# Designing a nanobody against a putative quinol monooxygenase

The target is a putative quinol monooxygenase from Solirubrobacterales, possibly one domain of the full protein.

Target sequence: MTPSAQVVVTAIVNVKPEARDEALAALTTGIEGTHGEEGCIAYALHEDTNQPARFVIVEKWATQAALEAHGQADHLKAMFAVVGPLLTEPPTIVFTQPLPVGDEDKSTI

Starting nanobody: QVQLVESGGGLVQAGGSLTLSCVASGRNRYFLQMGWFRQAPGKEREFVAAIDFVFGRTNYADSVKGRFTISRDDAKNTVYLQMNSLKPEETAVYYCAAAYGFSGSSSESDYDYWGQGTQVTVSS

Co-folded model of the target and the binder:
């Protein structure tokens, strides 16, 4: 059996400041759906403390396949249908693998 | 107010090549996938190729694999379809489509924005 590597994703979503609350509502709904997906270990919304409406989502998926299924989910499409027009720049989405260095308890999330 | 504008269509002899381009413009142009569909006279619109910008995955209809290549120029919000070894049955109006999803979908219901189309005519 090929080991399935967990995938950690960081996504940055920049929204017009005047549309922050509209975007947050749509993100909230999409995230609630995402938390129900098989293989979603974490999907956590954050906001830049220095730039309102700059959202950061930190994600952890059990397998690459789970992440790919997430990309086809109806709630994600619905979320981006609302958020897409509100963007000020392209989303930044970074797919990572852990590089466990230093203290084991502090080197993975 | 997103606009997709195709260009590069025209008349070409069978076996020839064309490059289509599609430029996305307007405020909310930050799509995560784009694709090409085509419609021949009297037929349903059919999938040709798609590219998603998150995974870099491409998807092609079986009838065009190995002959067509979809690519993106991130700096210019432009998607290209390089069509080689064209056949007369590939005469059609070619449409650019875009969506904020990123599955590389071959389903036209997954695309929210459509261009006006560009005619490609392949003569025998």
């Amino acid at each position: 059996m090929t080991p399935s590597a967990q995938v950690v994703v960081t996504a940055i979503v920049n929204v017009k400041p005047e549309a922050r609350d509209e975007a947050l509502a749509a993100l909230t709904t999409g995230i609630e759906g995402t938390h129900g997906e098989e293989g979603c270990i974490a999907y956590a919304l954050h906001e830049d403390t220095n730039q309102p409406a700059r959202f950061v989502i930190v994600e952890k998926w059990a397998t690459q396949a789970a992440l790919e299924a997430h990309g086809q989910a109806d709630h994600l499409k619905a979320m981006f249908a609302v958020v897409g027009p509100l963007l000020t720049e392209p989303p930044t989405i970074v797919f990572t693998q852990p590089l466990p260095v230093g203290d084991e308890d502090k080197s993975t999330i | 107010q997103v606009q997709l504008v195709e260009s590069g269509g025209g008349l070409v002899q069978a076996g020839g090549s064309l490059t289509l381009s599609c430029v996305a413009s307007g405020r909310n142009r930050y799509f995560l996938q784009m694709g090409w569909f085509r419609q021949a006279p009297g037929k349903e619109r059919e999938f040709v190729a798609a590219i998603d910008f998150v995974f870099g995955r491409t998807n092609y209809a079986d009838s065009v694999k190995g002959r067509f290549t979809i690519s993106r120029d991130d700096a210019k919000n432009t998607v290209y379809l390089q069509m080689n070894s064209l056949k007369p049955e590939e005469t059609a109006v070619y449409y650019c489509a875009a969506a904020y999803g990123f599955s590389g979908s071959s389903s036209e219901s997954d695309y929210d924005y459509w261009g006006q189309g560009t005619q490609v005519t392949v003569s025998s």

The site spans helical target residues from Leu67 to Pro85, a loop from Leu87 to Pro91, and the strand residues Ile93 and Phe95. The binder approaches with its three variable loops, CDR1, CDR2 and CDR3. Numbering is sequential along each chain, without an antibody scheme.

All structures and binding effects here come from computation rather than measurement. Each variant is made from, and compared with, the best design so far, called the reference.

## D110S

Problem: What happens when the binder's Asp110, in CDR3, becomes serine?

Solution: Predicted affinity is higher, and D110S is kept. Asp110 only grazes target Lys77, whereas Ser110 hydrogen-bonds to it through its backbone. Binder Phe102 gains packing against target Leu67 and His70, and binder Asn28 bonds to target Phe80's backbone, although binder Ser103 stops packing against target Gln72. The smaller residue may let CDR3 settle more closely.

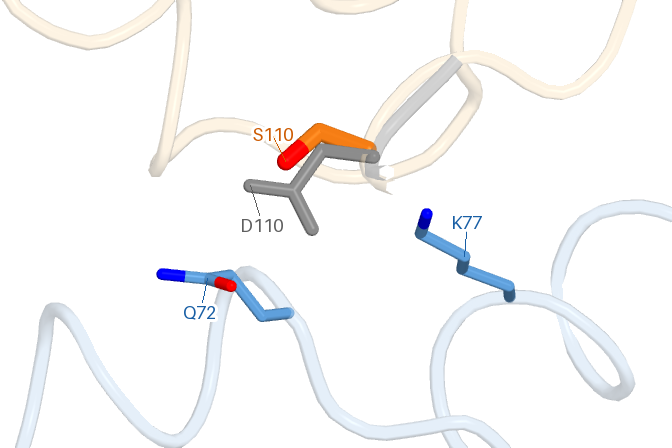
D110S near target Gln72 and Lys77, with the old binder overlaid on the new pose, the old side chain gray, the new orange and target residues blue. Throughout, dashed lines are the polar contacts of just the one model drawn; a bond that most other predictions lack is treated as absent in the text.

## G101L + G104R + S110N + Y111M

Problem: How does the binder respond to these CDR3 substitutions?

Solution: It is far less likely to bind, by the model, and has no reliable pose. In the reference, binder Gly101 brushes target Gly71 and Lys77, Gly104 brushes target Gln72, and Ser110 and Tyr111 adjoin target Lys77. Replacing glycines may crowd the helices or restrict the loop, but no substitution is isolated.

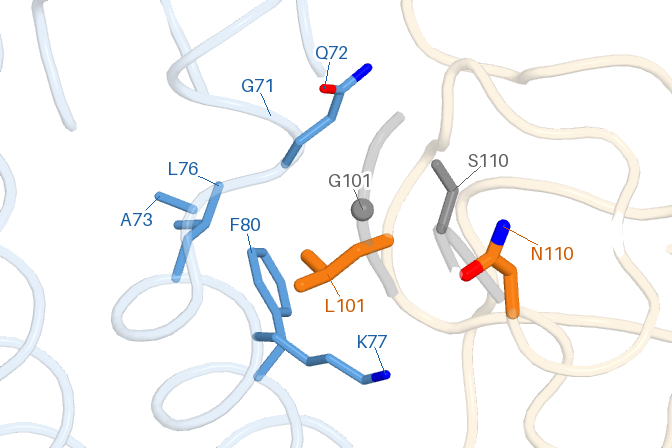
G101L and S110N near target Gly71, Gln72 and Lys77.

## F55R

Problem: What does arginine do in place of the binder's Phe55, in CDR2?

Solution: The variant is predicted to bind more weakly. Phe55 packs against target Leu67 and Phe95; arginine retains only Phe95 and forms no salt bridge. Binder Ser103 also loses its hydrogen bonds to target Glu68 and Gln72, and binder Phe102 leaves target His70. In this setting, the charge apparently gains nothing to repay the lost packing.

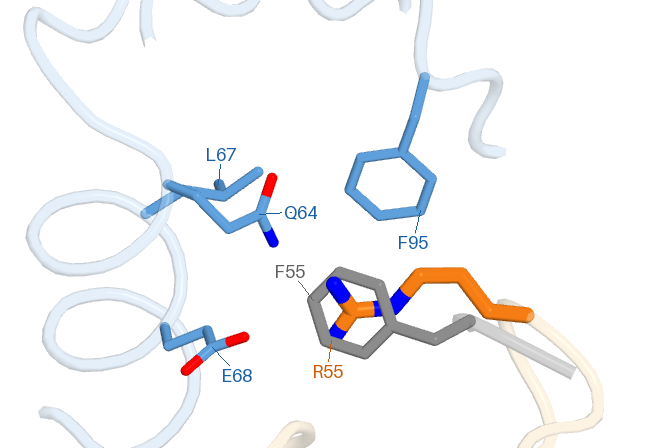
F55R near target Leu67, Glu68 and Phe95.

## Y30L + V54L + F55I + Y111G

Problem: What follows from these substitutions across all three binder loops?

Solution: Predicted affinity is much lower, and the binder cannot be placed with confidence. In the reference, its Tyr30 lies against target Leu87, Glu89 and Pro90, while Val54 and Phe55 cover the region around target Phe95. Tyr111 scarcely reaches target Lys77. Nonpolar character alone may not replace shape, though the glycine could also unsettle CDR3.

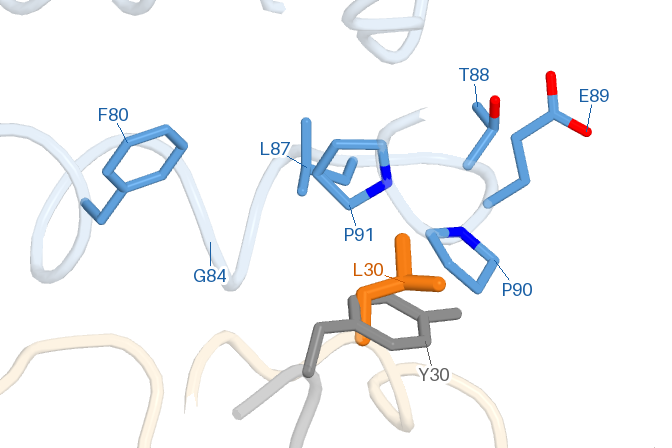
Y30L near target Leu87, Glu89 and Pro90.

## Y100W + F102L + S103Y

Problem: How does this rearrangement of bulk in the binder's CDR3 fare?

Solution: The variant is predicted to bind worse, and its pose is uncertain. In the reference, binder Tyr100 rests on target Lys77, Phe80 and Ala81, Phe102 nestles among target Leu67, His70, Gly71 and Leu76, and Ser103 hydrogen-bonds to target Glu68 and Gln72. Leucine may underfill its space, or the larger rings may crowd theirs.

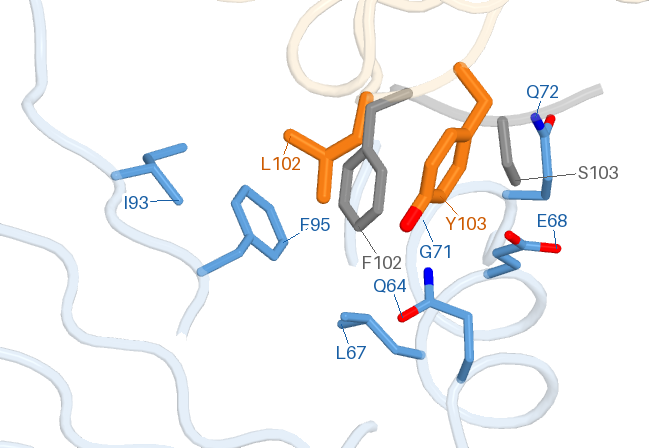
F102L and S103Y near target Leu67, Glu68, Gly71 and Gln72.

## R27K + L32I + F55Y + F102Y

Problem: What is the effect of these chemically conservative binder substitutions?

Solution: The modelled interface deteriorates sharply, leaving no dependable pose. Binder Arg27 originally meets target Pro85, and Leu32 grazes target Ile93. Binder Phe55 and Phe102 both touch target Leu67, so added hydroxyls might be awkward in these nonpolar surroundings. Their effects cannot be separated from the others.

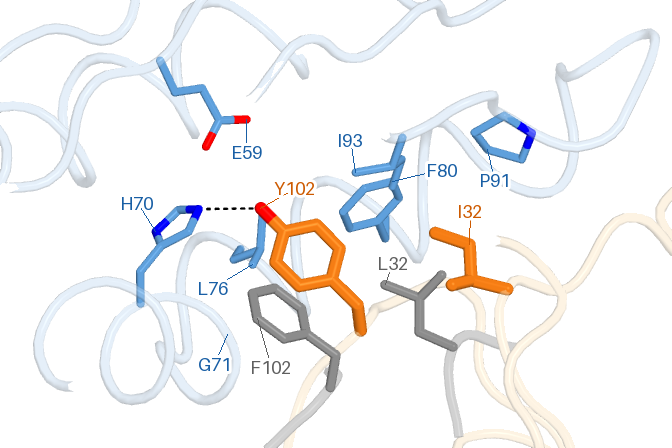
F102Y and L32I near target His70, Leu76, Phe80 and Ile93.

## Y30G + F102L + S110H

Problem: What if binder positions 30 and 102 shrink while 110 grows?

Solution: Binding becomes far less likely, by the model, and no convincing pose emerges. Glycine removes the binder ring lying on target Leu87, Glu89 and Pro90, leucine replaces the ring beside target Leu76, and histidine adds bulk near target Lys77. Any of these could contribute.

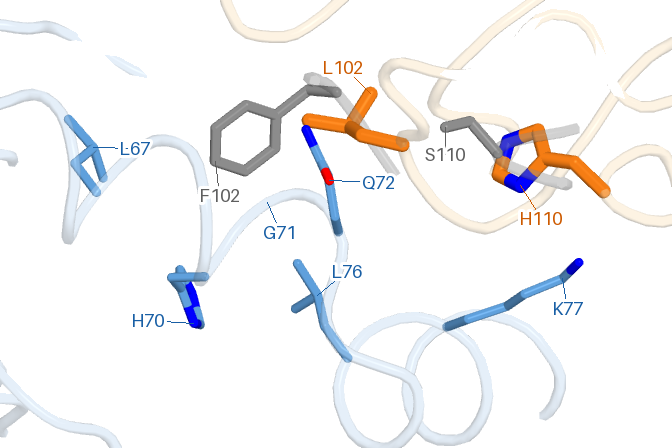
F102L and S110H near target Leu67, His70, Leu76 and Lys77.

## R27M + Y111D + D112Y

Problem: How does redistributing charge in the binder's CDR1 and CDR3 affect binding?

Solution: The variant is predicted to bind far more weakly, with no trustworthy pose. Binder Asp112 forms a salt bridge with target Lys77 in the reference, which tyrosine cannot do. An aspartate at neighbouring 111 may be poorly placed to compensate, and changing binder Arg27, against target Pro85, may matter too.

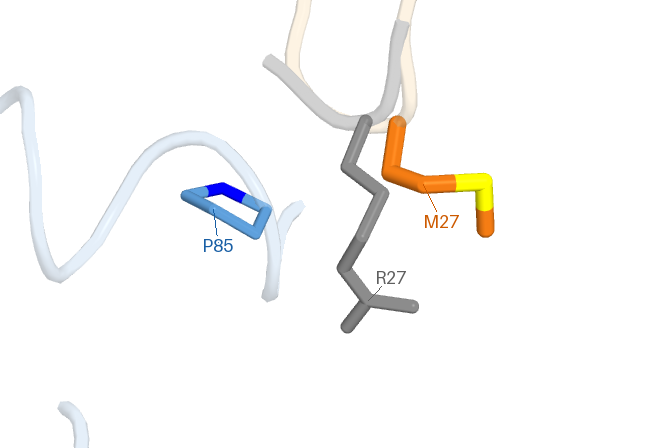
R27M near target Pro85, with the variant overlaid on the earlier design's pose.

## Y100L

Problem: What happens when the binder's Tyr100, in CDR3, becomes leucine?

Solution: The variant is predicted to bind more tightly and becomes the reference. Leucine packs against the same target residues, Lys77, Phe80 and Ala81, so this patch does not appear to need a ring. Hydrogen bonds from binder Asn28 to target Phe80 and from binder Ser103 to target Gln72 disappear. Leucine may simply fit better, but the contacts do not explain the gain.

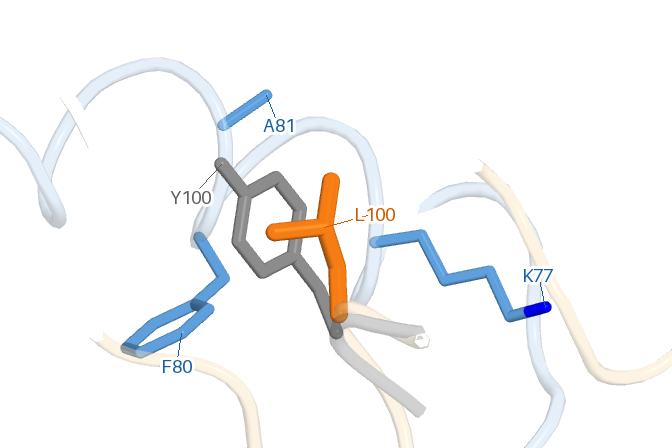
Y100L near target Lys77, Phe80 and Ala81.

## N28I + A99S + S107R

Problem: What do these substitutions in the binder's CDR1 and CDR3 do together?

Solution: The modelled interface improves, and all are carried forward. Binder Asn28 touches target Gly84 and Pro85; isoleucine keeps Pro85, a plausible partner for a nonpolar side chain. At binder positions previously without steady contact, Ser99 brushes target Lys77 and Arg107 hydrogen-bonds to target Gln72. The credit belongs to the set.

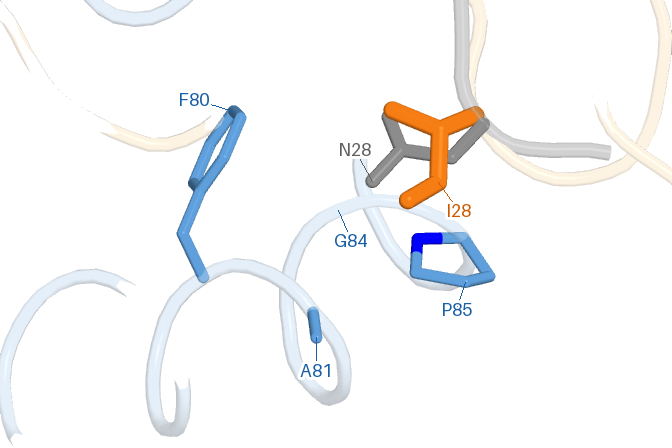
N28I near target Ala81, Gly84 and Pro85.

## Q33M + F55R + G56N + S105P

Problem: How does the binder fare when F55R comes with these other substitutions?

Solution: Predicted affinity is higher, giving a new reference. Binder Arg55 gives up packing against target Leu67, keeps Phe95 and now forms a salt bridge with target Glu68. Binder Ile28 gains target Ala81, Ser103 gains target Gly71, and Phe102 reaches target Phe95 while losing a backbone hydrogen bond to target Gln72.

Binder positions 33, 56 and 105 make no steady contact before or after, but might reshape the loops. Since F55R alone lowers predicted affinity in an earlier reference, arginine's value seems to depend on its surroundings.

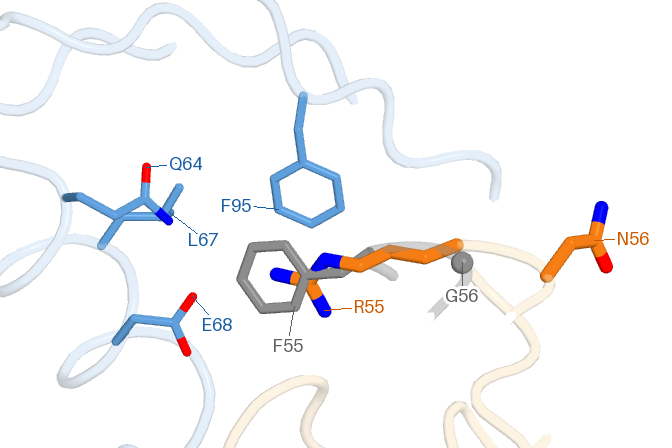
F55R and G56N near target Leu67, Glu68 and Phe95.

## R29K

Problem: What does lysine do in place of the binder's Arg29, in CDR1?

Solution: Predicted affinity is essentially unchanged, so the reference stays. Neither side chain steadily touches the target, and the positive charge is preserved.

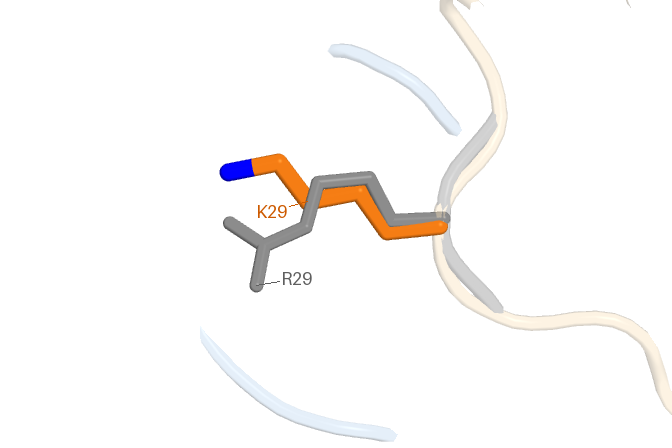
R29K, with no target residue close enough to draw.

## E108A

Problem: What follows from removing the charge of the binder's Glu108, in CDR3?

Solution: The variant is predicted to bind about as well and is not adopted. Neither glutamate nor alanine has a steady target partner, so this charge probably contributes little.

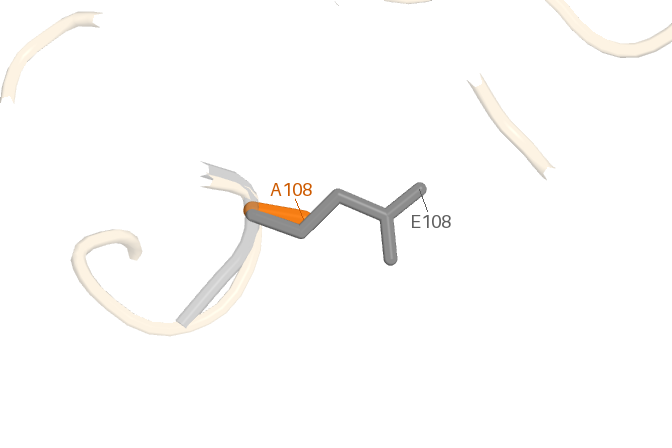
E108A, with no target residue near enough to show.

## S99Y + L100V + G101N + R107L

Problem: How does the binder respond to this reworking of CDR3?

Solution: It is predicted to bind far worse, and its placement is unresolved. In the reference, binder Leu100 packs against target Lys77, Phe80 and Ala81, with Ser99 and Gly101 grazing Lys77 and Arg107 grazing target Gln72. Valine may fall short while its enlarged neighbours crowd the helix. Both variants replacing binder Gly101 fare poorly, but neither isolates it.

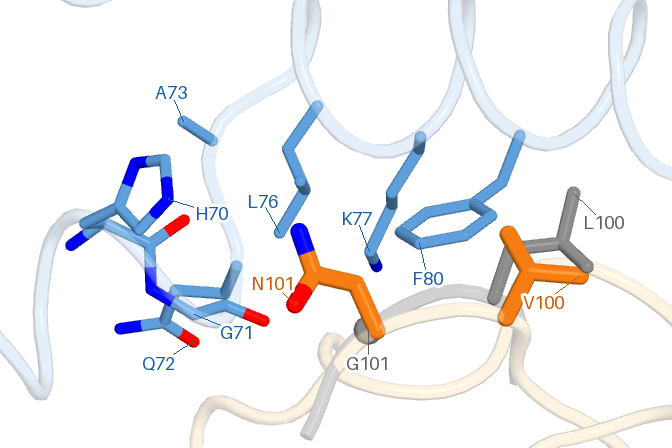
G101N and L100V near target Gly71, Lys77 and Phe80, with the variant overlaid on the earlier design's pose.

## D52N

Problem: What if the binder's Asp52, in CDR2, becomes its neutral amide?

Solution: Predicted affinity stays about level, and the reference stands. Neither residue steadily contacts the target. Binder Ser103 gains a hydrogen bond to target Gln72's backbone, without evident benefit.

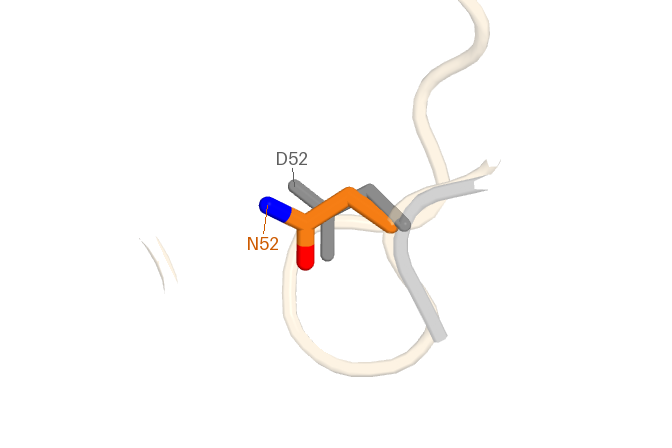
D52N, with no target residue within drawing distance.

## R107N

Problem: What happens when the binder's Arg107, in CDR3, becomes asparagine?

Solution: The model finds binding about equally likely, and the reference keeps arginine. Arg107 by now only skims target Gln72, and asparagine makes no steady contact. The earlier hydrogen bond therefore seems dispensable here.

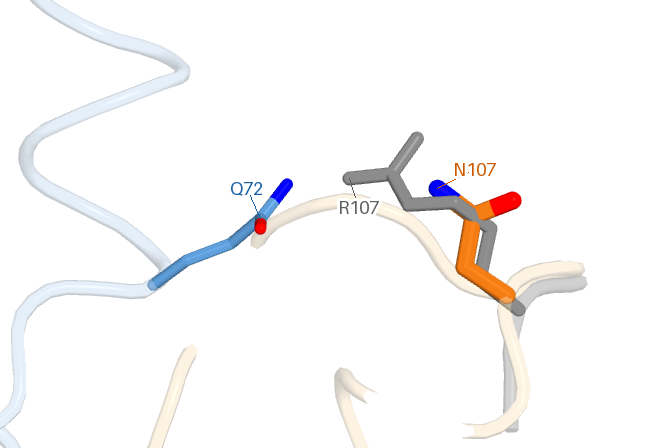
R107N near target Gln72.

## Y30F

Problem: What is the effect of removing the hydroxyl from the binder's Tyr30, in CDR1?

Solution: Predicted affinity hardly moves, and tyrosine stays. Phenylalanine packs against the same target residues, Leu87, Glu89 and Pro90, suggesting that the ring supplies the useful contact.

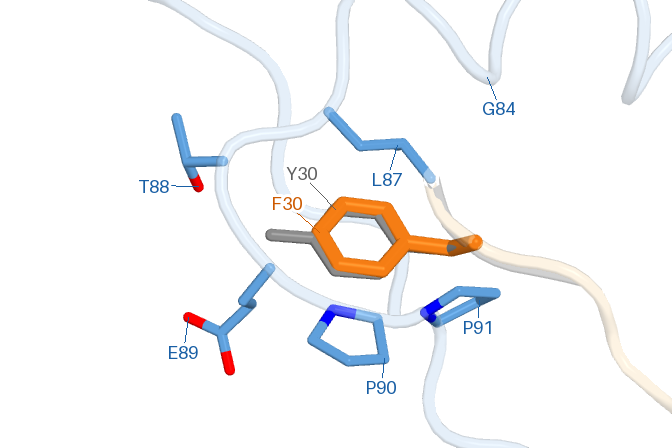
Y30F near target Leu87, Glu89 and Pro90.

## The resulting design

The best design carries N28I + Q33M + F55R + G56N + A99S + Y100L + S105P + S107R + D110S. It is predicted to bind far better than the start, with a confidently modelled interface.

Final sequence: QVQLVESGGGLVQAGGSLTLSCVASGRIRYFLMMGWFRQAPGKEREFVAAIDFVRNRTNYADSVKGRFTISRDDAKNTVYLQMNSLKPEETAVYYCAASLGFSGPSRESSYDYWGQGTQVTVSS

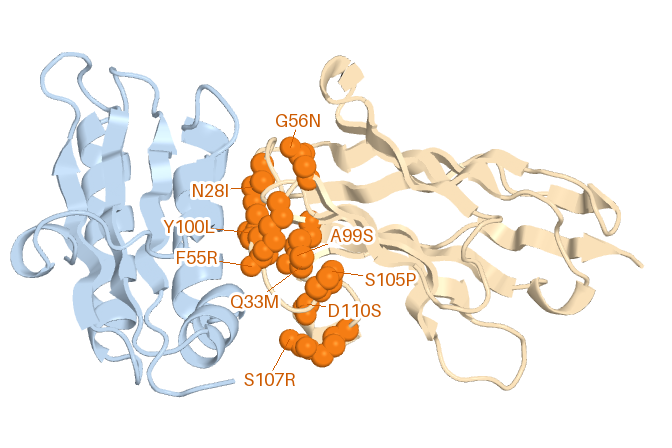
The final complex, with the target pale blue, the binder pale orange and side chains differing from the start as orange spheres.

## What this target wants from a binder

The predictions favor a nonpolar centre. Binder Phe102 sits among target Leu67, His70, Gly71, Leu76, Ile93 and Phe95, with a backbone hydrogen bond to Gly71. Leucine is preferred to tyrosine at binder position 100, against target Lys77, Phe80 and Ala81. Either tyrosine or phenylalanine at binder position 30 covers the target loop around Pro90. Binder Arg27, Ile28, Leu32 and Val54 extend the packing to target Pro85, Ala81, Phe80 and Ile93, respectively.

Around this centre, the favored design pairs binder Asp112 and the backbone of a small Ser110 with target Lys77. Binder Ser103 and Arg55 engage target Glu68, although arginine is favored only in a setting where its salt bridge forms. Binder positions 29, 52, 107 and 108 tolerate the substitutions tried singly.

The predictions argue against adding bulk at binder Gly101 or Ser103, replacing Phe102, and removing the ring at 30 or the charge at 112. These cautions all come from combined substitutions, so each remains an inference.